Q: What are the two sequences?

A: The target, a ribosomal-protein-alanine N-acetyltransferase from Actinomycetota: MEIAPLKKKDLRSIVAIEKASFPEPWSEALLRSELDAGESRRYTKAVIDKNIVGYLGLMFVDDEVHVNTLAVLPDARGKGVASRLLLDGIRASLERAAIHMTLEVAVTNEGAQGLYRRFGMAPVGVRRGYYAQGEDALVMWARDLDSEIECARRDVIAESLGLTL

The starting design, a 78-residue minibinder: PSEETKEKISKMIRELRAEMKGFKAESKAASEKVRYLQETGSDDEEAYSAAFDLYLSAHDEIVALDNAITALRQIRDA

Predicted starting complex, target first:
């Protein structure tokens, strides 16, 4: 599995993952705009056997990083793809002193919430009616990602994936 | 675009960045308040909700300003 920068040539593959993953997928135009946004954004892909199987989009605001999107093809789930994407994203965030992570996740998405809890994220509140159809979003934070405890947490995750940090 | 137009757009970008700096400070202060209330085990739900809502509002303003700056840069540099 390779983690690499997402490029404009990848957008058709990403649109396919969006359609397979979300009831209201992002358009190709929106994704292209995100890739053109410059240094405040970081979009990466996960590749298995030359196939894009997942992606991560980050936005940086001073010492904060926001997970804008994270998706993995259903057929690639259970292989540590999301965890590898997050490990890479957090490493890059720490390199630019973005040490606090935030995101929104559907209150009904227990799988994604479980992943985020494993990375040290905890609920801090709810955005009522955040999604189309009125579904609420759980807001989750991980603070001080550069702390010894949080670094050790990610070392354990990396070891479970056979990675050396 | 003419050099005069490029300079007008650059001035607009600087003004939006100044506004964004203010919301960044508000977002930071609000997030620190939320963290403080959590860590001390406060039961003051009104204080928590006010700080959390301010954080969300400031964060949303920052995203909107960043998008506006991006669009202006694309026009200027076209």
């Amino acid at each position: 599995m390779e983690i690499a920068p997402l490029k404009k040539k990848d957008l058709r593959s990403i649109v396919a993952i969006e359609k397979a993953s979300f009831p209201e997928p992002w358009s190709e135009a929106l994704l292209r705009s995100e890739l053109d946004a410059g240094e405040s954004r970081r979009y990466t892909k996960a590749v298995i056997d030359k196939n894009i199987v997942g992606y991560l989009g980050l936005m940086f605001v001073d010492d904060e990083v926001h997970v804008n999107t994270l998706a993995v093809l259903p057929d690639a789930r259970g292989k540590g793809v999301a965890s590898r994407l997050l490990l890479d994203g957090i490493r890059a965030s720490l390199e630019r002193a973005a040490i606090h992570m935030t995101l929104e996740v559907a209150v009904t998405n227990e799988g994604a919430q479980g992943l985020y809890r494993r990375f040290g994220m905890a609920p801090v509140g709810v955005r009522r009616g955040y999604y189309a159809q009125g579904e609420d979003a759980l807001v989750m934070w991980a603070r001080d990602l550069d702390s010894e405890i949080e670094c050790a947490r990610r070392d354990v995750i990396a070891e479970s994936l056979g990675l050396t940090l | 675009p003419s050099e005069e137009t490029k300079e007008k757009i650059s001035k607009m970008i600087r003004e939006l960045r100044a506004e964004m700096k203010g919301f960044k400070a508000e977002s930071k202060a609000a997030s620190e308040k939320v963290r403080y209330l959590q860590e001390t085990g406060s039961d003051d739900e009104e204080a928590y909700s006010a700080a959390f809502d301010l954080y969300l509002s400031a964060h949303d303003e920052i995203v909107a300003l960043d998008n506006a700056i991006t669009a202006l840069r694309q026009i200027r540099d076209a």

Q: Where do they meet?

A: Two binder helices lie across target strands carrying M59, V61, V124, V139 and W141. Nearby are the target's acidic D62, D63, E64 and D144, its basic R41, R127 and R143, and a helix ending around A37. All structures and binding effects here are computed rather than measured.

Q: The first step is Y48W, in the binder's second helix, where Y48 hydrogen-bonds to the backbone of target V124. What does it do to the interaction?

A: It is predicted to loosen it, so Y48 stays. The tryptophan rests against target V124 and G125, and binder R35 gains contact with target R143, but this apparently does not repay the lost hydrogen bond.

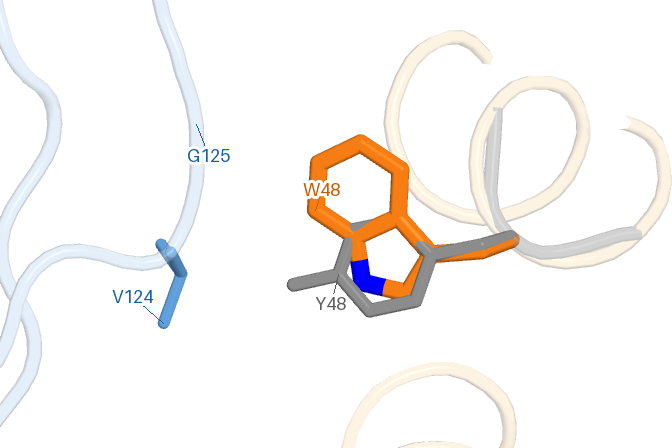
Y48W beside target V124 and G125, with the old side chain gray, the new one orange and target residues blue. Dashes in these pictures mark polar contacts in a single prediction; the text goes by what most predictions agree on, which may be fewer bonds.

Q: In the first helix, binder K24 touches target V61 and pairs with D62, V34 lies against target W141, and R35 pairs with target D144. Does K24S/V34E/R35Q enhance binding?

A: No, predicted binding falls sharply, and the variant is dropped. No reliable complex emerges. Removing two salt bridges and placing a charge against an aromatic ring could each contribute.

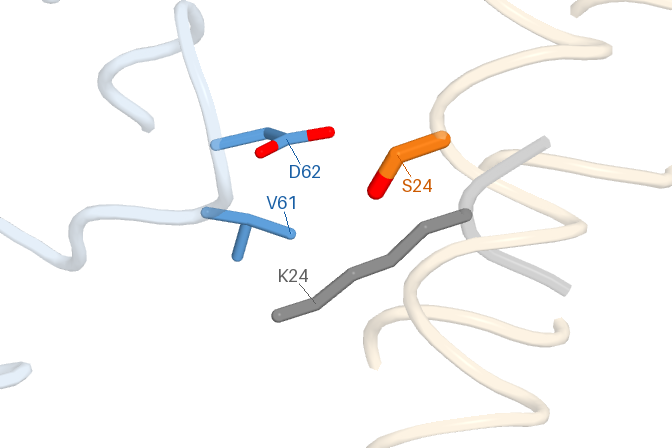
K24S with target V61 and D62.

Q: Binder F52 covers target V124, G125 and V139. Would F52K be a gain or a loss?

A: A large predicted loss, with no dependable docking, so F52 stays. A flat ring probably suits this nonpolar patch, whereas lysine brings a charge that is costly to bury.

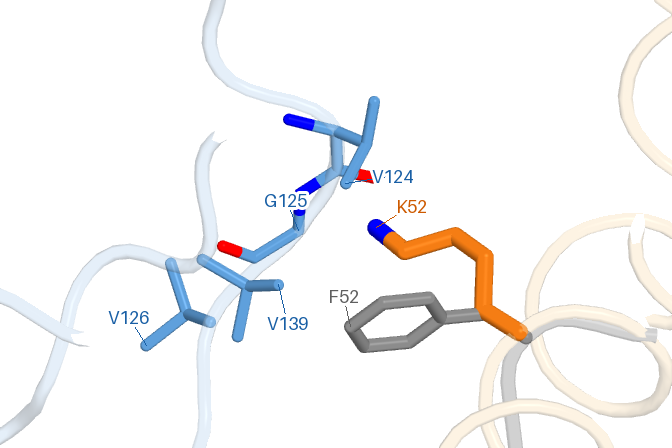
F52K overlaid on the working design's pose, near target V124, G125 and V139.

Q: Binder S31 contacts target W141, Q38 grazes target P123 and V124, and L56 leans on target R127. Is S31L/Q38A/L56F expected to enhance or reduce affinity?

A: It is expected to reduce it greatly and is set aside. The binder's placement becomes uncertain. Larger side chains at 31 and 56 may crowd the interface, though neither is tested alone.

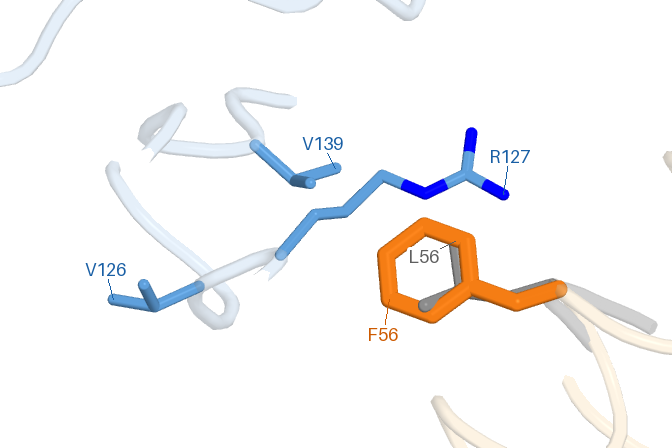
L56F overlaid on the working design's pose, near target V126, R127 and V139.

Q: Is V34Y, at the binder valine touching target W141, predicted to strengthen or weaken binding?

A: To weaken it greatly, so valine stays. The model finds no convincing arrangement. Tyrosine may be too bulky to fit here without disturbing neighboring contacts.

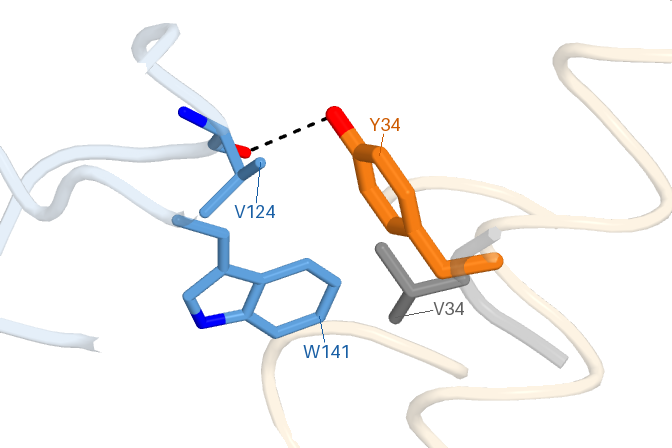
V34Y with target V124 and W141.

Q: Binder K24 pairs with target D62, V63 touches target M59, and N67 hydrogen-bonds to target R41. What does K24E/V63R/N67D do?

A: It loosens the predicted interaction severely and is discarded. With no trustworthy complex, the cause is open: glutamate could repel target D62, and arginine may suit M59 poorly.

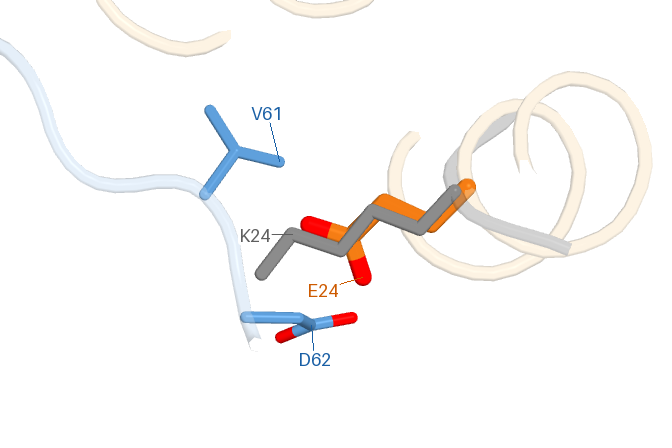
K24E overlaid on the working design's pose, near target V61 and D62.

Q: Binder S49, in the second helix, has no lasting target contact. Does S49A enhance binding?

A: No, predicted binding is essentially unaltered, and serine stays. Alanine makes no steady contact either, which probably explains the indifference.

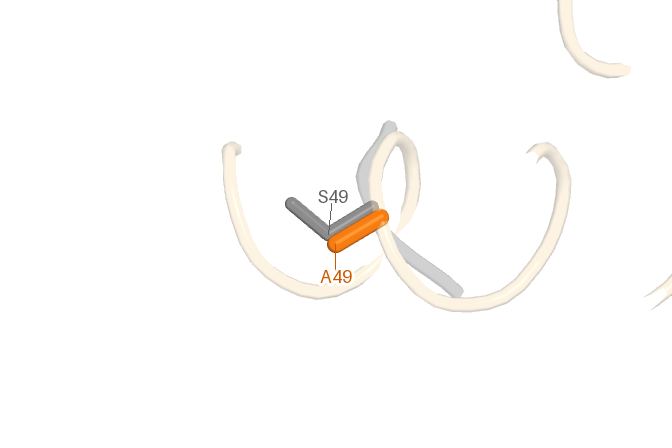
S49A, with no target residue close enough to draw.

Q: Binder S27, in the first helix, also lacks a lasting contact. Would S27K be a gain or a loss?

A: A predicted gain, and this becomes the working design. Lysine forms a salt bridge with target E64 and a hydrogen bond with H66, its length apparently reaching partners that serine cannot. Elsewhere, binder E32 pairs with target R143, and binder R35 settles against that same arginine.

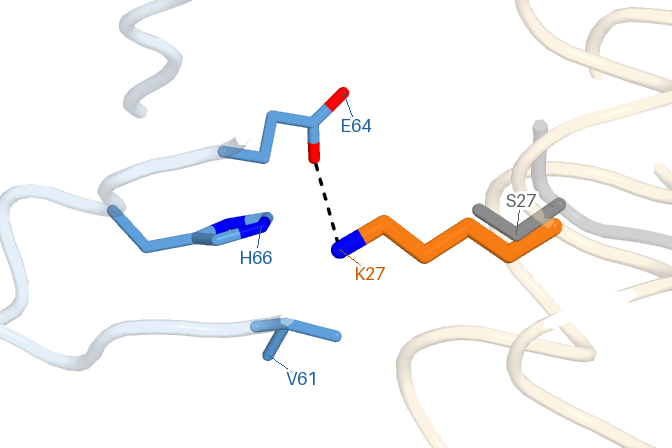
S27K with target V61, E64 and H66.

Q: With binder K27 now engaging target E64 and H66, is K27E expected to enhance or reduce affinity?

A: It is expected to reduce it sharply, leaving no reliable docking, so lysine stays. The reversed charge likely turns attraction to target E64 into repulsion.

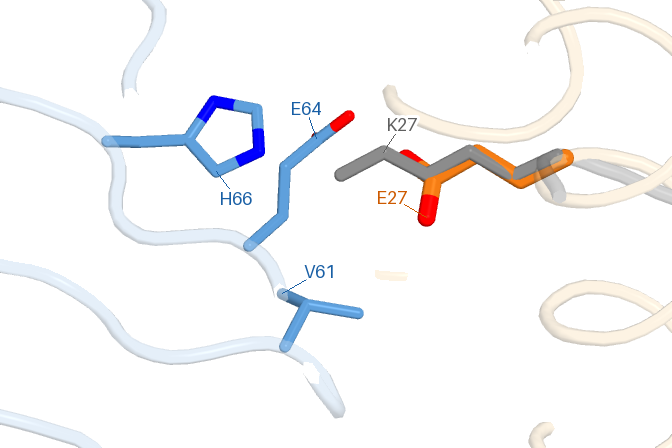
K27E overlaid on the working design's pose, near target V61, E64 and H66.

Q: Binder K24 and I62 both touch target V61, K24 also pairs with D62, and L56 meets target R127. Is K24E/L56I/I62V predicted to strengthen or weaken binding?

A: To weaken it greatly, and it is not kept. The complex is poorly defined. An acid near target D62 is again a suspect, but reshaping two hydrophobic contacts could also matter.

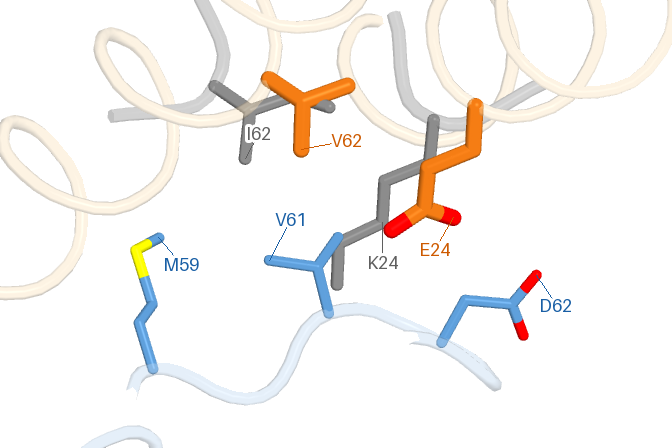
K24E and I62V with target M59, V61 and D62.

Q: Binder R35 pairs with target D144 and lies against the like-charged R143. What does R35S do?

A: Nothing notable; the predicted interaction holds, and R35 stays. Serine only brushes target W141 and R143, while the binder's K27 loses its bond to target H66 and its E32 loses the bridge to R143. Relief from charge repulsion may offset the missing contacts.

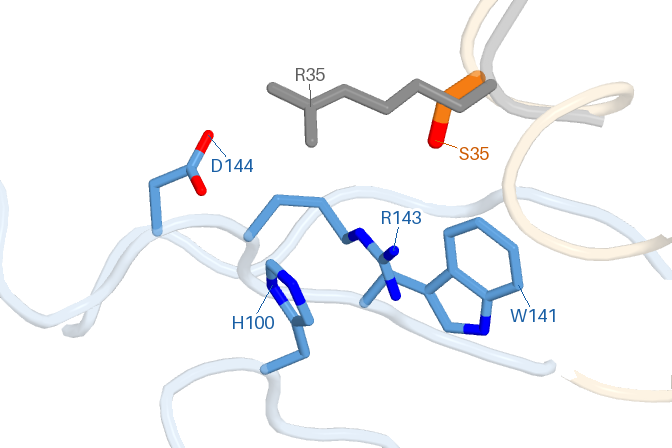
R35S with target W141, R143 and D144.

Q: Binder K24 meets target V61 and D62, V34 meets W141, and N67 meets R41. Does K24Y/V34Y/N67D enhance binding?

A: No, predicted binding drops steeply, and the working design stands. Y24 keeps target V61 but loses the D62 bridge. Y34 touches target W141 and V124, hydrogen-bonding to the latter's backbone, while binder Y48 loses its own bond there. D67 pairs with target R41 but sits near the acidic E34. Binder K27's bond to H66 and E32's bridge to R143 also vanish. The new contacts seem to cost established ones, though no single substitution can be blamed.

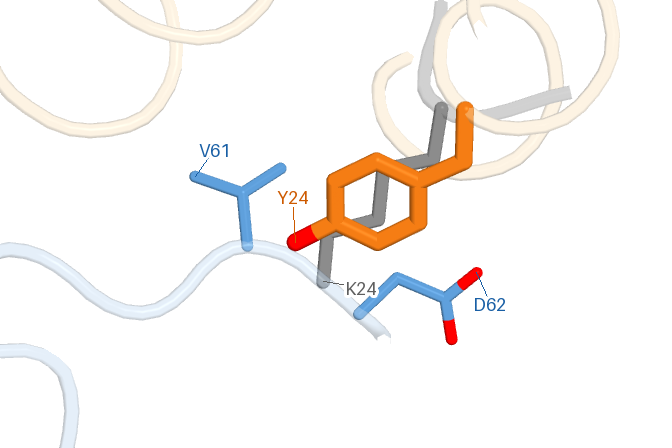
K24Y with target V61 and D62.

Q: Binder K24 pairs with target D62, K27 engages E64 and H66, and Y55 hydrogen-bonds to E64 while touching W141. Would K24N/K27I/Y55H be a gain or a loss?

A: A large predicted loss, so it is dropped. No credible placement is found, perhaps because both lysines facing the acidic patch disappear and target E64's other partner shortens.

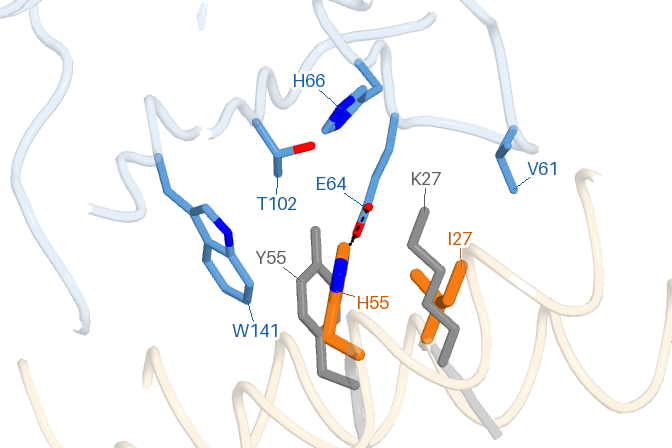
Y55H and K27I with target E64, H66 and W141.

Q: Binder K28 pairs with target D63, F52 covers V124, G125 and V139, and V63 touches M59. Is K28L/F52W/V63I expected to enhance or reduce affinity?

A: It is expected to reduce it greatly and is not adopted. The docking is unreliable. The removed salt bridge or the extra bulk at two nonpolar contacts could be responsible.

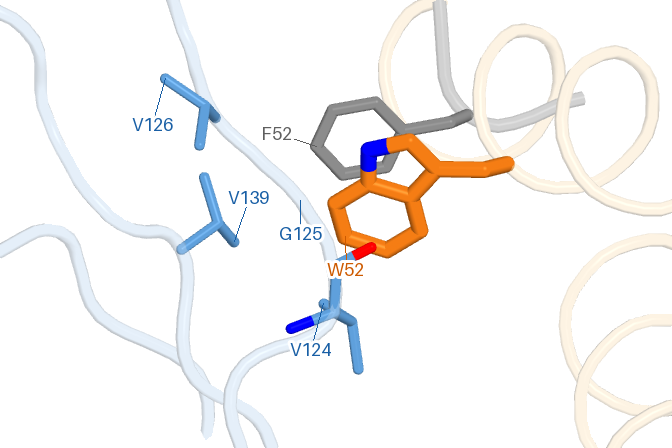
F52W with target V124, G125 and V139.

Q: Binder E32 pairs with target R143, Q38 grazes P123 and V124, and T70 rests on A37. Is E32I/Q38F/T70Q predicted to strengthen or weaken binding?

A: Neither; predicted binding stays about the same, as does the working design. F38 packs against target V124, and Q70 adds a hydrogen bond to A37's backbone. However, I32 has no steady partner, binder K28 lets go of target D63, and binder S31 leaves W141. Gains and losses plausibly cancel.

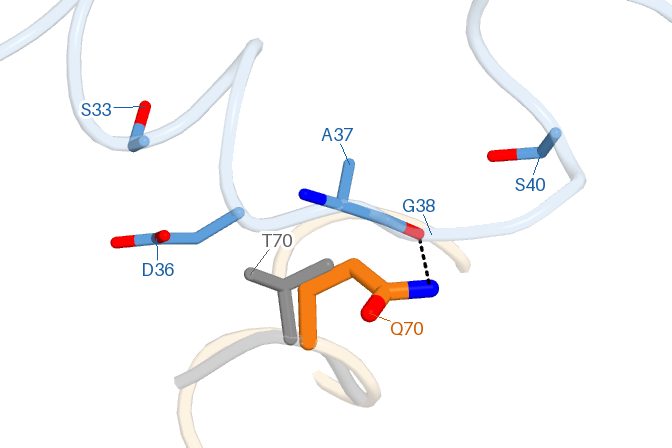
T70Q with target D36, A37 and G38.

Q: Binder R35 meets target R143 and D144, Q38 grazes P123 and V124, and D66 hydrogen-bonds to S40, pairs with R41 and touches M59. What does R35Y/Q38F/D66S do?

A: It tightens the predicted interaction, and all three are carried forward. Y35 lies against target R143, F38 against V124, and S66 hydrogen-bonds to R41. Binder R73 gains a bond to target D36's backbone, while binder E32 loses its bridge to R143. Aromatic packing without charge repulsion may outweigh the lost salt bridges, but no substitution earns the credit alone.

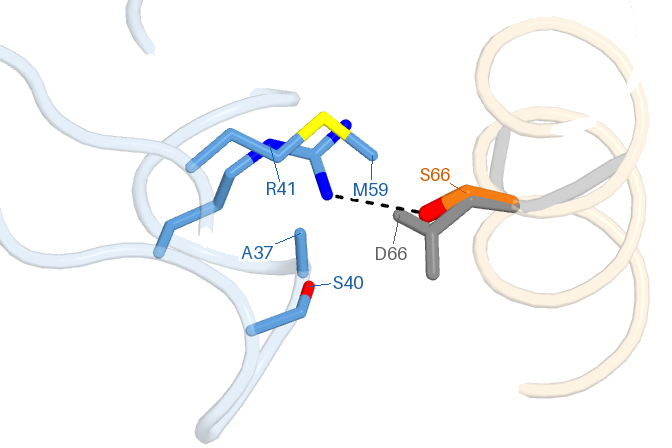
D66S with target S40, R41 and M59.

Q: Which design is best overall?

A: The one carrying S27K/R35Y/Q38F/D66S, which has a confidently modelled interface and is predicted to bind far better than the start: PSEETKEKISKMIRELRAEMKGFKAEKKAASEKVYYLFETGSDDEEAYSAAFDLYLSAHDEIVALSNAITALRQIRDA

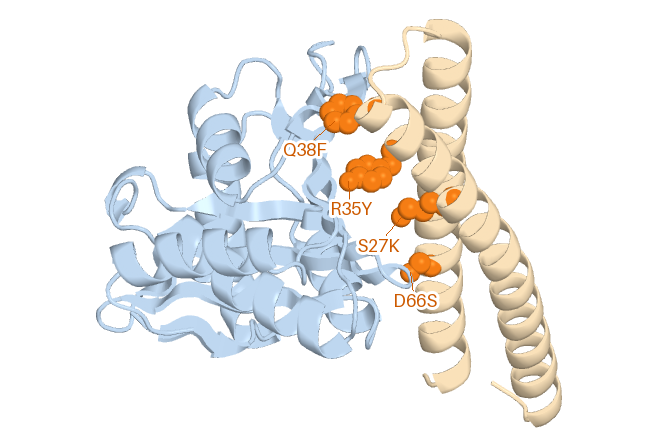
The final complex, with the target pale blue, the binder pale orange and side chains that differ from the start as orange spheres.

Q: What does this target want from a binder?

A: The predictions favor positive charge facing its acidic patch, most clearly lysine at binder position 27, opposite target E64. Binder K24 and K28 look worth keeping, though they only change alongside other residues.

They also favor well-fitted nonpolar contacts: binder F52 over target V124, G125 and V139, a compact V34 against W141, and Y48 with its hydroxyl reaching V124's backbone. Binder Y55 spans target E64 and W141 in the best model. Aromatics at 35 and 38 with serine at 66 are favored as a set, while position 49 accepts serine or alanine.

The predictions argue against an acid at 27 and probably at 24, lysine at 52, and the bulkier tyrosine at 34 or tryptophan at 48.